Biochemist: The target is a YwqK family antitoxin from a Marinimicrobia bacterium, or possibly one domain of it.

Target sequence: MSRGNIKYNHIKVGTLKIEKSVHRNDEYSRTTIYNRSGKVREIKNYKNDKLDGDFEAYWPNGKVHTRGEYKKGCRIGSWSFYNDKGNLIQEEKHDKNS

The starting binder has 65 residues: MSLKEIVNEIFDEASDFMFYQGMTGPDPEQIERVVIRVLKKNKGKYSSKNRKEIARQVFELFKLL

In silico complex, binder last:
């Protein structure tokens, strides 16, 4: 009986700890990178081995650094960039209809 | 400080710099430039005879990322 379930792998690169999860027969995957302190540095989502879905990145203090979305490997929609005090410092618009 | 510890320290600093500067694509030339920059900044932490090997190992770590 098959679980249509998430498979997890953990690897280390330098001092970064990386968690890779894969589901739906390897169609979707997520890479979470943790910094030296064990806090999330970035989260990347993939569909069919291309960046697809939410992108999130964090400063070492845990505040948001970047939020955005990819589709088929390309940035789409609004991308927001913050300084380490939580202030929005830049936005990019990646609309196909702009 | 062991060679492995120095490699990890240089990698961590280089990857953090690239990441927080928005350098999100894996461009080997950009990685090399940043790694060289970080190595120069940290000259006092390693013997110059080891610089090339440290750089090589750091670059290998970027390939795994």
């Amino acid at each position: 009986m098959s679980r249509g379930n998430i498979k997890y792998n953990h690897i280390k690169v330098g001092t970064l700890k990386i968690e890779k999860s894969v589901h739906r027969n390897d169609e979707y995957s997520r890479t979470t990178i943790y910094n030296r302190s064990g806090k999330v540095r970035e989260i990347k989502n993939y569909k069919n081995d291309k960046l697809d879905g939410d992108f999130e990145a964090y400063w070492p203090n845990g505040k948001v650094h970047t939020r955005g979305e990819y589709k088929k490997g390309c940035r789409i929609g609004s991308w927001s960039f913050y300084n380490d005090k939580g202030n929005l410092i830049q936005e990019e618009k990646h609309d196909k209809n702009s | 400080m062991s060679l492995k510890e120095i490699v990890n320290e240089i990698f961590d600093e280089a990857s953090d710099f690239m990441f927080y500067q928005g350098m999100t694509g894996p461009d080997p030339e950009q990685i090399e430039r940043v790694v060289i920059r970080v190595l120069k900044k940290n000259k006092g932490k390693y013997s110059s005879k080891n610089r090339k090997e440290i750089a090589r190992q750091v670059f290998e770590l970027f390939k795994l990322l």

What is the site like?

Structural biologist: It is mostly strands and their connecting loops, with hydrophobic target residues such as V13 and L16, charged ones such as R41 and E42, and aromatics such as F55 and W59. The binder meets it with its first and third helices. All structures and binding outcomes here are computer predictions, not measurements.

Biochemist: In the first helix, N8 touches target G14, F11 covers target V13, G14 and L16, and F19 meets target R41, E42 and A57. Could N8→L/F11→Q/F19→D cost the binder some grip?

Structural biologist: Yes, the predicted grip loosens sharply, and no reliable pose emerges. Making both phenylalanines polar probably sacrifices packing, though the edits can't be separated.

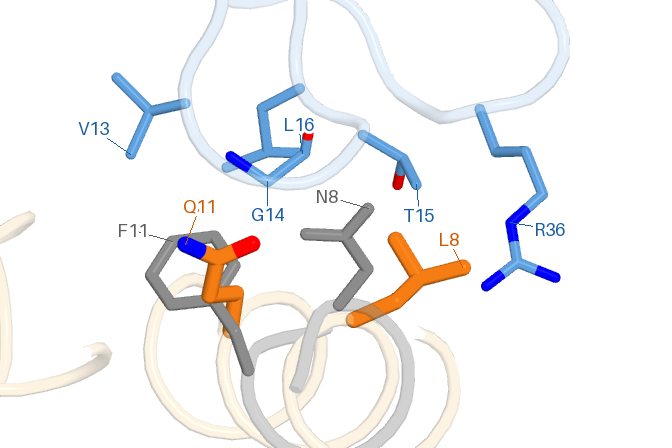
F11→Q and N8→L on the earlier pose near target V13, G14 and L16, with old side chains gray, new ones orange and target residues blue. In every panel, a dashed line is a polar contact in that particular model; a bond that most other predictions lack is treated as absent in the text.

Biochemist: Loop residue G25 has no lasting target contact. Does G25→L undermine what the starting design does well?

Structural biologist: No, it is predicted to build on it. The leucine reaches target L51 and Y70, plausibly burying hydrophobic surface that glycine cannot. Binder S15 also gains a hydrogen bond to target R41, and T24 meets target F55. This mutant becomes the working design.

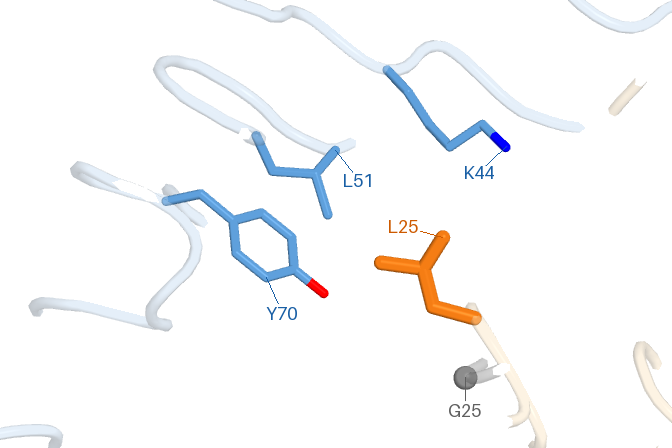
G25→L beside target K44, L51 and Y70.

Biochemist: F11 sits as before, F19 now also touches target H65, and the terminal L65 rests on target I18. How does F11→M/F19→Y/L65→W stack up against the working design?

Structural biologist: Behind it in predicted binding. Y19 adds hydrogen bonds to the target backbone and W65 spreads onto target V13, L16, I33 and R41, but M11 loses target L16. The new contacts evidently don't compensate, though no single edit can be blamed.

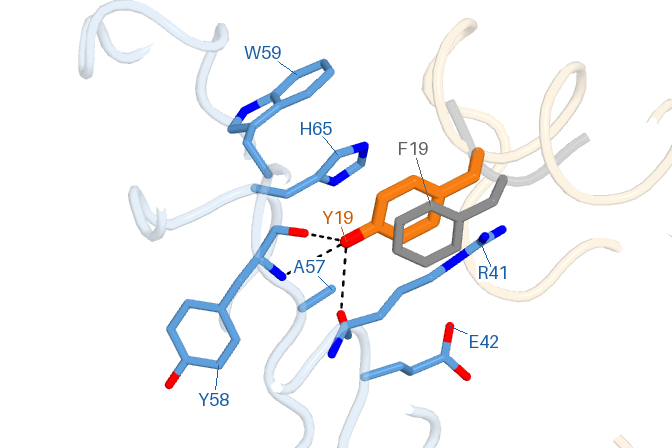
F19→Y among target R41, A57, Y58 and H65.

Biochemist: Loop residue T24 leans on target F55. How does T24→M alter recognition?

Structural biologist: Predicted recognition worsens. Methionine still touches target F55, so the contacts don't explain the drop.

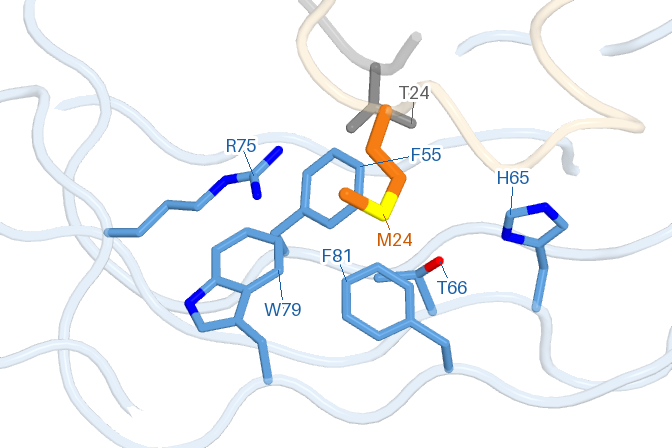
T24→M near target F55, H65 and T66.

Biochemist: D12 hydrogen-bonds to target T15, F19 lies against target R41, E42, A57 and H65, and loop residue P26 has no steady partner. Could D12→N/F19→M/P26→T weaken the grip?

Structural biologist: No, the predicted grip tightens greatly. N12 keeps the bond to target T15's backbone, and M19 settles against target N35, R41 and P60. T26 packs against target K44 and F55 and hydrogen-bonds to target E42 and K44, perhaps helped by a hydroxyl that proline lacks. Binder L25 now lies on target I33 and R41. The credit belongs to the edits as a set, and all three enter the working design.

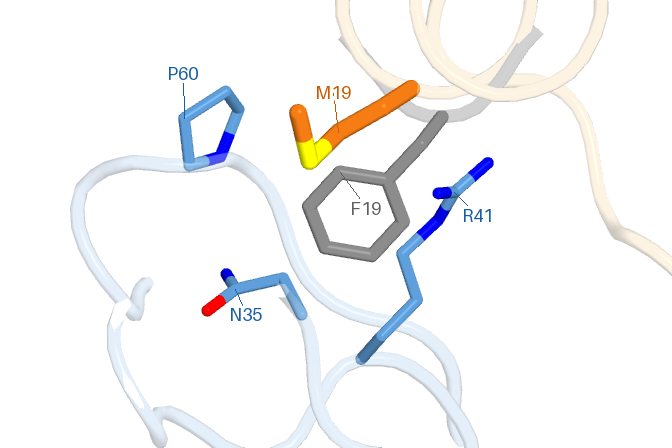
F19→M near target N35, R41 and P60, with the old binder laid onto the new pose.

Biochemist: Now D16 forms a salt bridge with target R36, Q21 grazes target W59, and L65 covers target V13, L16 and I18. Does D16→A/Q21→Y/L65→P undermine the working design?

Structural biologist: Yes, severely in the prediction, which finds no dependable pose. Removing both a charge pair and the terminal leucine is a plausible cause.

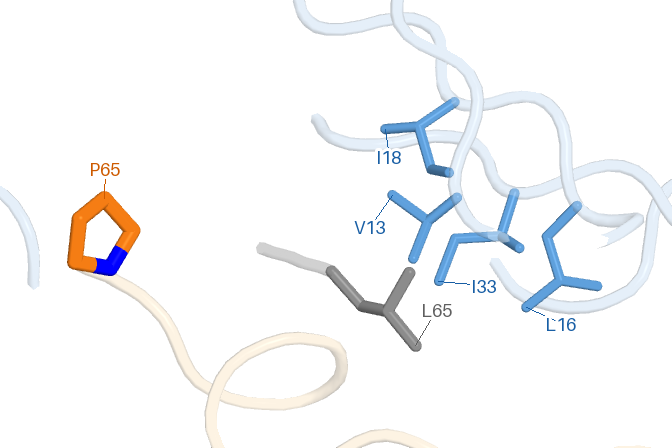
L65→P on the earlier pose near target V13, L16 and I18.

Biochemist: S15 hydrogen-bonds to target R41 through side chain and backbone. With D16 and L65 placed as before, how does S15→A/D16→S/L65→R compare?

Structural biologist: Far behind in predicted binding, with no convincing pose. It removes a hydroxyl and an acid while bringing a charge to a hydrophobic patch, any of which might hurt.

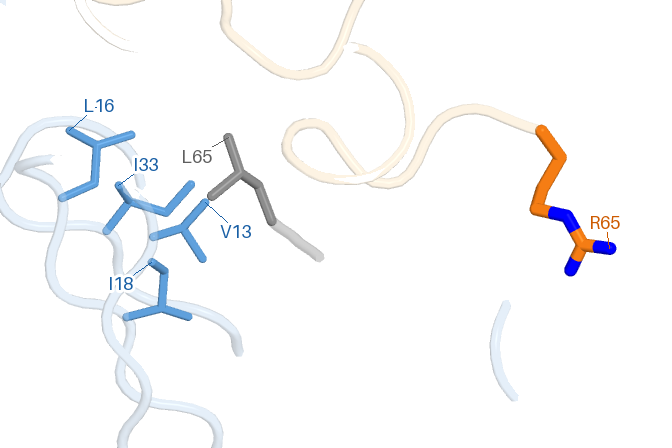
L65→R on the earlier pose near target V13, L16 and I18.

Biochemist: Y20, in the first helix, rests on target P60. What does Y20→F do to recognition?

Structural biologist: Predicted recognition is essentially unchanged. Phenylalanine keeps that contact, suggesting the hydroxyl is dispensable. The working design retains tyrosine.

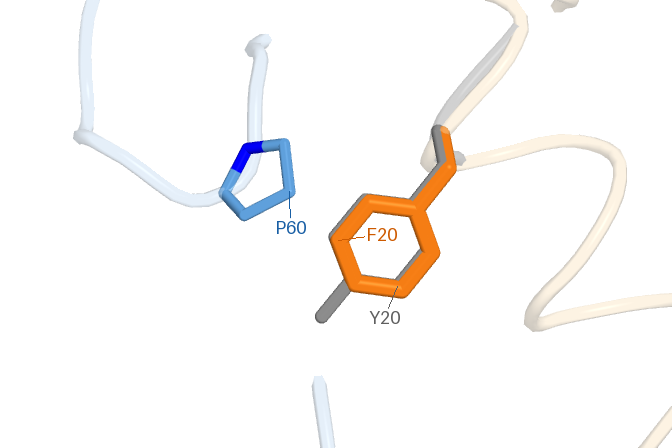
Y20→F beside target P60.

Biochemist: In the same helix, M18 only brushes target R41. Could M18→D cost some grip?

Structural biologist: Yes, the modelled grip loosens greatly. D18 forms a salt bridge with target R41, but S15 loses its side-chain bond to that arginine and M19 leaves target P60. The new pairing may disrupt a better arrangement.

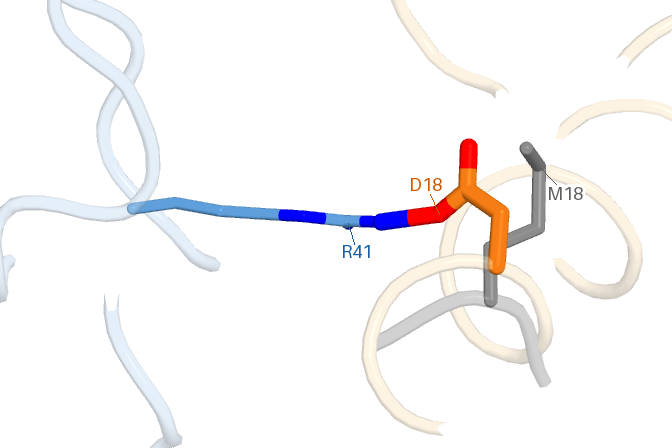
M18→D beside target R41.

Biochemist: Loop residue G22 makes a backbone hydrogen bond to target H65. Does G22→F undermine the working design?

Structural biologist: Yes, heavily, according to the prediction. The ring reaches target W59, H65, F81, Y82 and I89, but the backbone bond goes, as do S15's side-chain bond and Y20's contact. Making room for the ring probably displaces the binder.

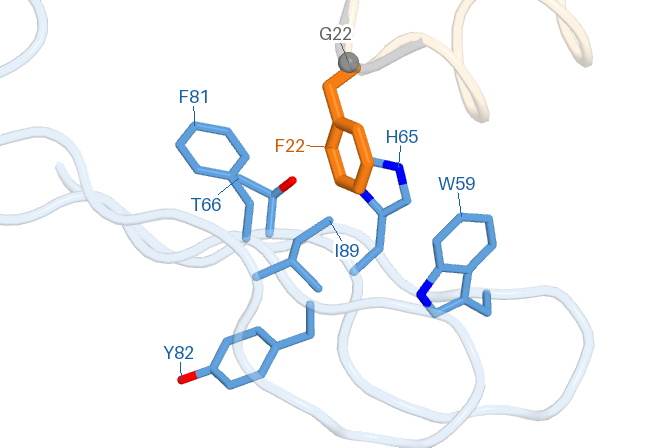
G22→F near target W59, H65 and F81, with the old binder laid onto the new pose.

Biochemist: D16 pairs with target R36, T24 touches target F55 and T66, and L65 covers its hydrophobic patch. Where does D16→E/T24→M/L65→E stand?

Structural biologist: Far behind in predicted binding, without a trustworthy pose. Glutamate preserves the charge at 16 but seems ill suited to the patch at 65, and T24→M was already unfavorable alone.

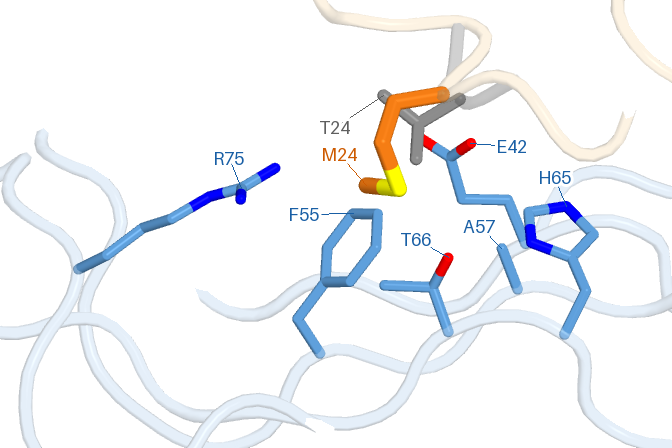
T24→M on the earlier pose near target F55, H65 and T66.

Biochemist: F11 covers target V13, G14 and L16, N12 bonds to target T15's backbone, and G22 to target H65. How does F11→W/N12→S/G22→D alter recognition?

Structural biologist: Predicted recognition worsens sharply, and the placement is uncertain. A bulkier ring, a shorter polar side chain or the loss of glycine could each contribute.

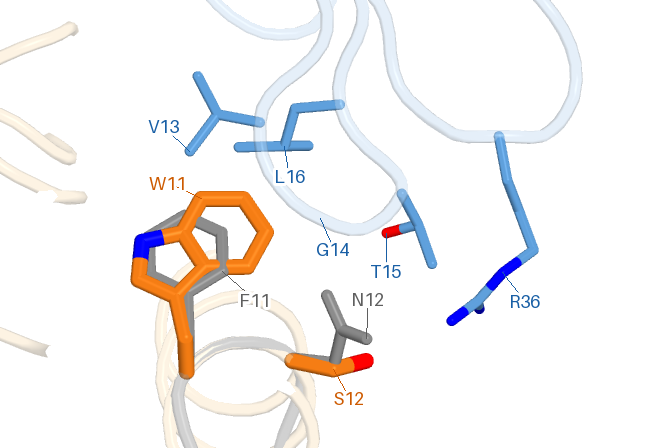
F11→W and N12→S on the earlier pose near target V13, G14, T15 and L16.

Biochemist: Besides covering target V13, L16 and I18, L65 bonds through its backbone to target K44. Could L65→G alone loosen the grip?

Structural biologist: Yes, the predicted grip loosens greatly. The backbone bond survives, but the packing disappears and some loop contacts go too. This points to the leucine side chain as a hydrophobic anchor.

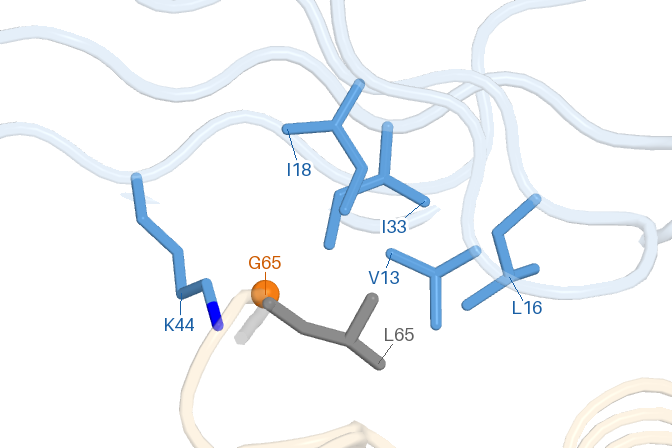
L65→G near target V13, L16, I18 and K44.

Biochemist: L61, in the third helix, also contacts target V13. Does L61→G undermine the working design?

Structural biologist: Yes, by a large predicted margin. Glycine hardly reaches target V13, and L25 loses target I33. Lost packing is a likely reason, and glycine may also destabilize the helix.

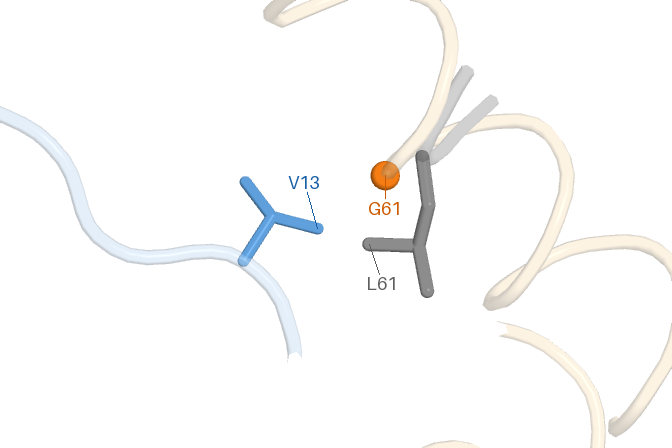
L61→G beside target V13.

Biochemist: L25 touches target I33 and R41, with a backbone bond to target E42, while D16 and L65 have their usual partners. How does D16→N/L25→V/L65→M stack up?

Structural biologist: Far behind in predicted binding. M65 keeps the patch and adds target I33, but neutral N16 has no stable partner and the shorter V25 retains only its backbone bond. Those losses may explain it, though neither is isolated.

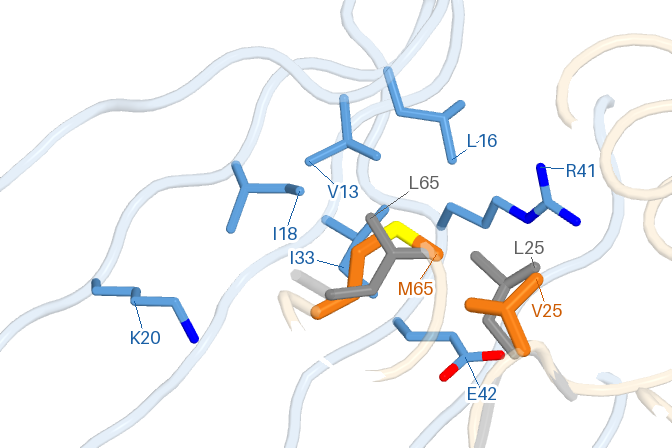
L65→M and L25→V near target V13, L16, I18, I33 and R41.

Biochemist: S15 has its two hydrogen bonds to target R41. How does S15→W change recognition?

Structural biologist: Predicted recognition becomes much worse. Tryptophan packs against target L16, I33, N35 and R41, but both bonds vanish and N12 loses its hold on target G14 and T15. The ring probably crowds a spot suited to a small polar residue.

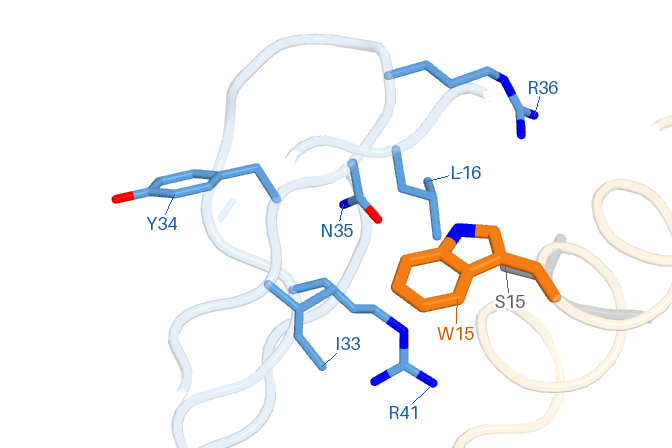
S15→W among target L16, I33, N35 and R41.

Biochemist: M19 lies against target N35, R41 and P60. Could M19→I cost some grip?

Structural biologist: Yes, a great deal in the prediction. Isoleucine keeps target R41 and P60 but loses N35, while S15's bonds and D16's salt bridge disappear. Branching close to the backbone may fit poorly here.

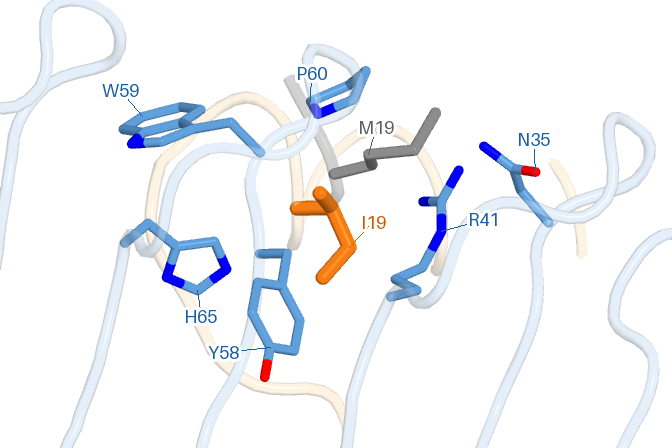
M19→I near target N35, R41 and P60.

Biochemist: Starting from those same methionine contacts, does M19→Q undermine the working design?

Structural biologist: No, it is predicted to keep pace. Glutamine touches target R41, W59 and P60 and hydrogen-bonds to target Y58's backbone. Like methionine, it is long and flexible, so shape may matter more than hydrophobicity. Methionine stays.

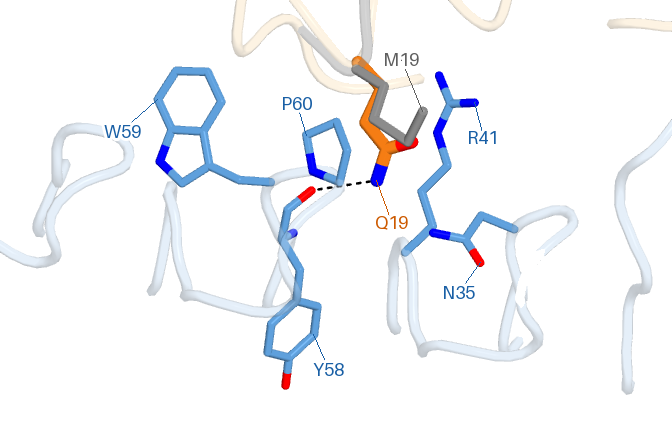
M19→Q near target R41, Y58, W59 and P60.

Biochemist: F11 covers target V13, G14 and L16, G22 bonds to target H65, and L64, in the third helix, touches target V13. How does F11→L/G22→S/L64→W compare?

Structural biologist: Far behind in predicted binding. L11 keeps only target V13, S22 trades its backbone bond for contact with target F81, and W64 shifts to target I11. Thinner coverage around target V13 and a disturbed loop may both contribute.

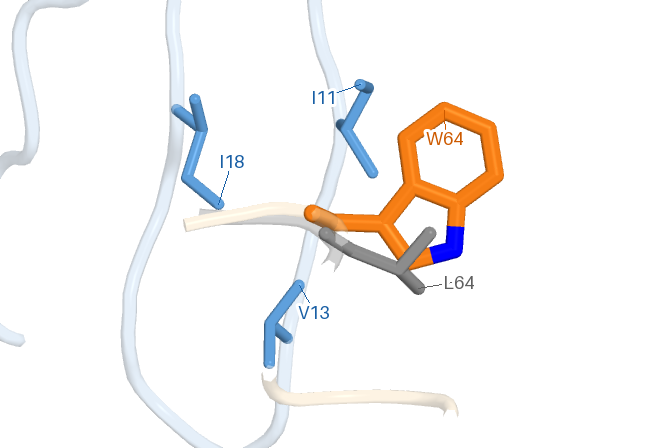
L64→W near target I11, V13 and I18.

Biochemist: Which design comes out best overall?

Structural biologist: The one carrying D12→N/F19→M/G25→L/P26→T. It has a confidently modelled interface and far better predicted binding than the start.

Final sequence: MSLKEIVNEIFNEASDFMMYQGMTLTDPEQIERVVIRVLKKNKGKYSSKNRKEIARQVFELFKLL

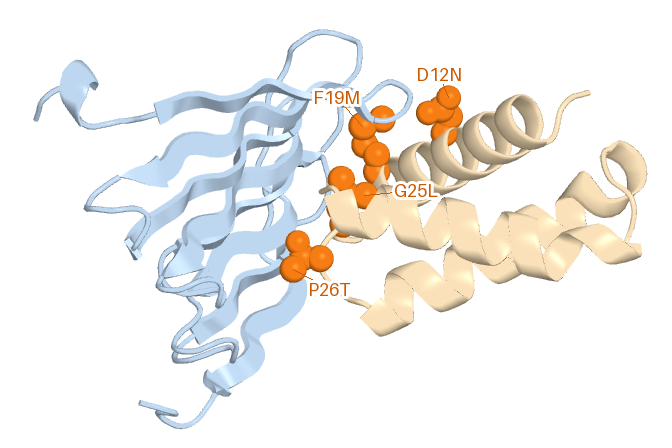
The whole final complex, with the target pale blue, the binder pale orange and side chains that differ from the start as orange spheres.

Biochemist: So what does this target want from a binder?

Structural biologist: The predictions favor hydrophobic cover around target V13, L16 and I18, supplied by binder F11, L61, L64 and L65, with the clearest evidence for the leucines at 61 and 65. Along the first helix, they favor a small polar residue at 15 for target R41, a long flexible side chain at 19, and either tyrosine or phenylalanine at 20 against target P60. Binder N12 at target T15 and D16 at target R36 also belong to the favored interface, though neither is changed alone.

In the loop, the predictions favor glycine at 22 for its backbone bond to target H65, threonine at 24 on target F55, and leucine at 25 on target I33. Threonine at 26, bonding to target E42 and K44, comes as part of the best combination. They argue against stripping the side chains at 61 or 65, large rings at 15 or 22, aspartate at 18, isoleucine at 19 and methionine at 24. Added contacts tend to disappoint when they displace the hydrogen bonds already there.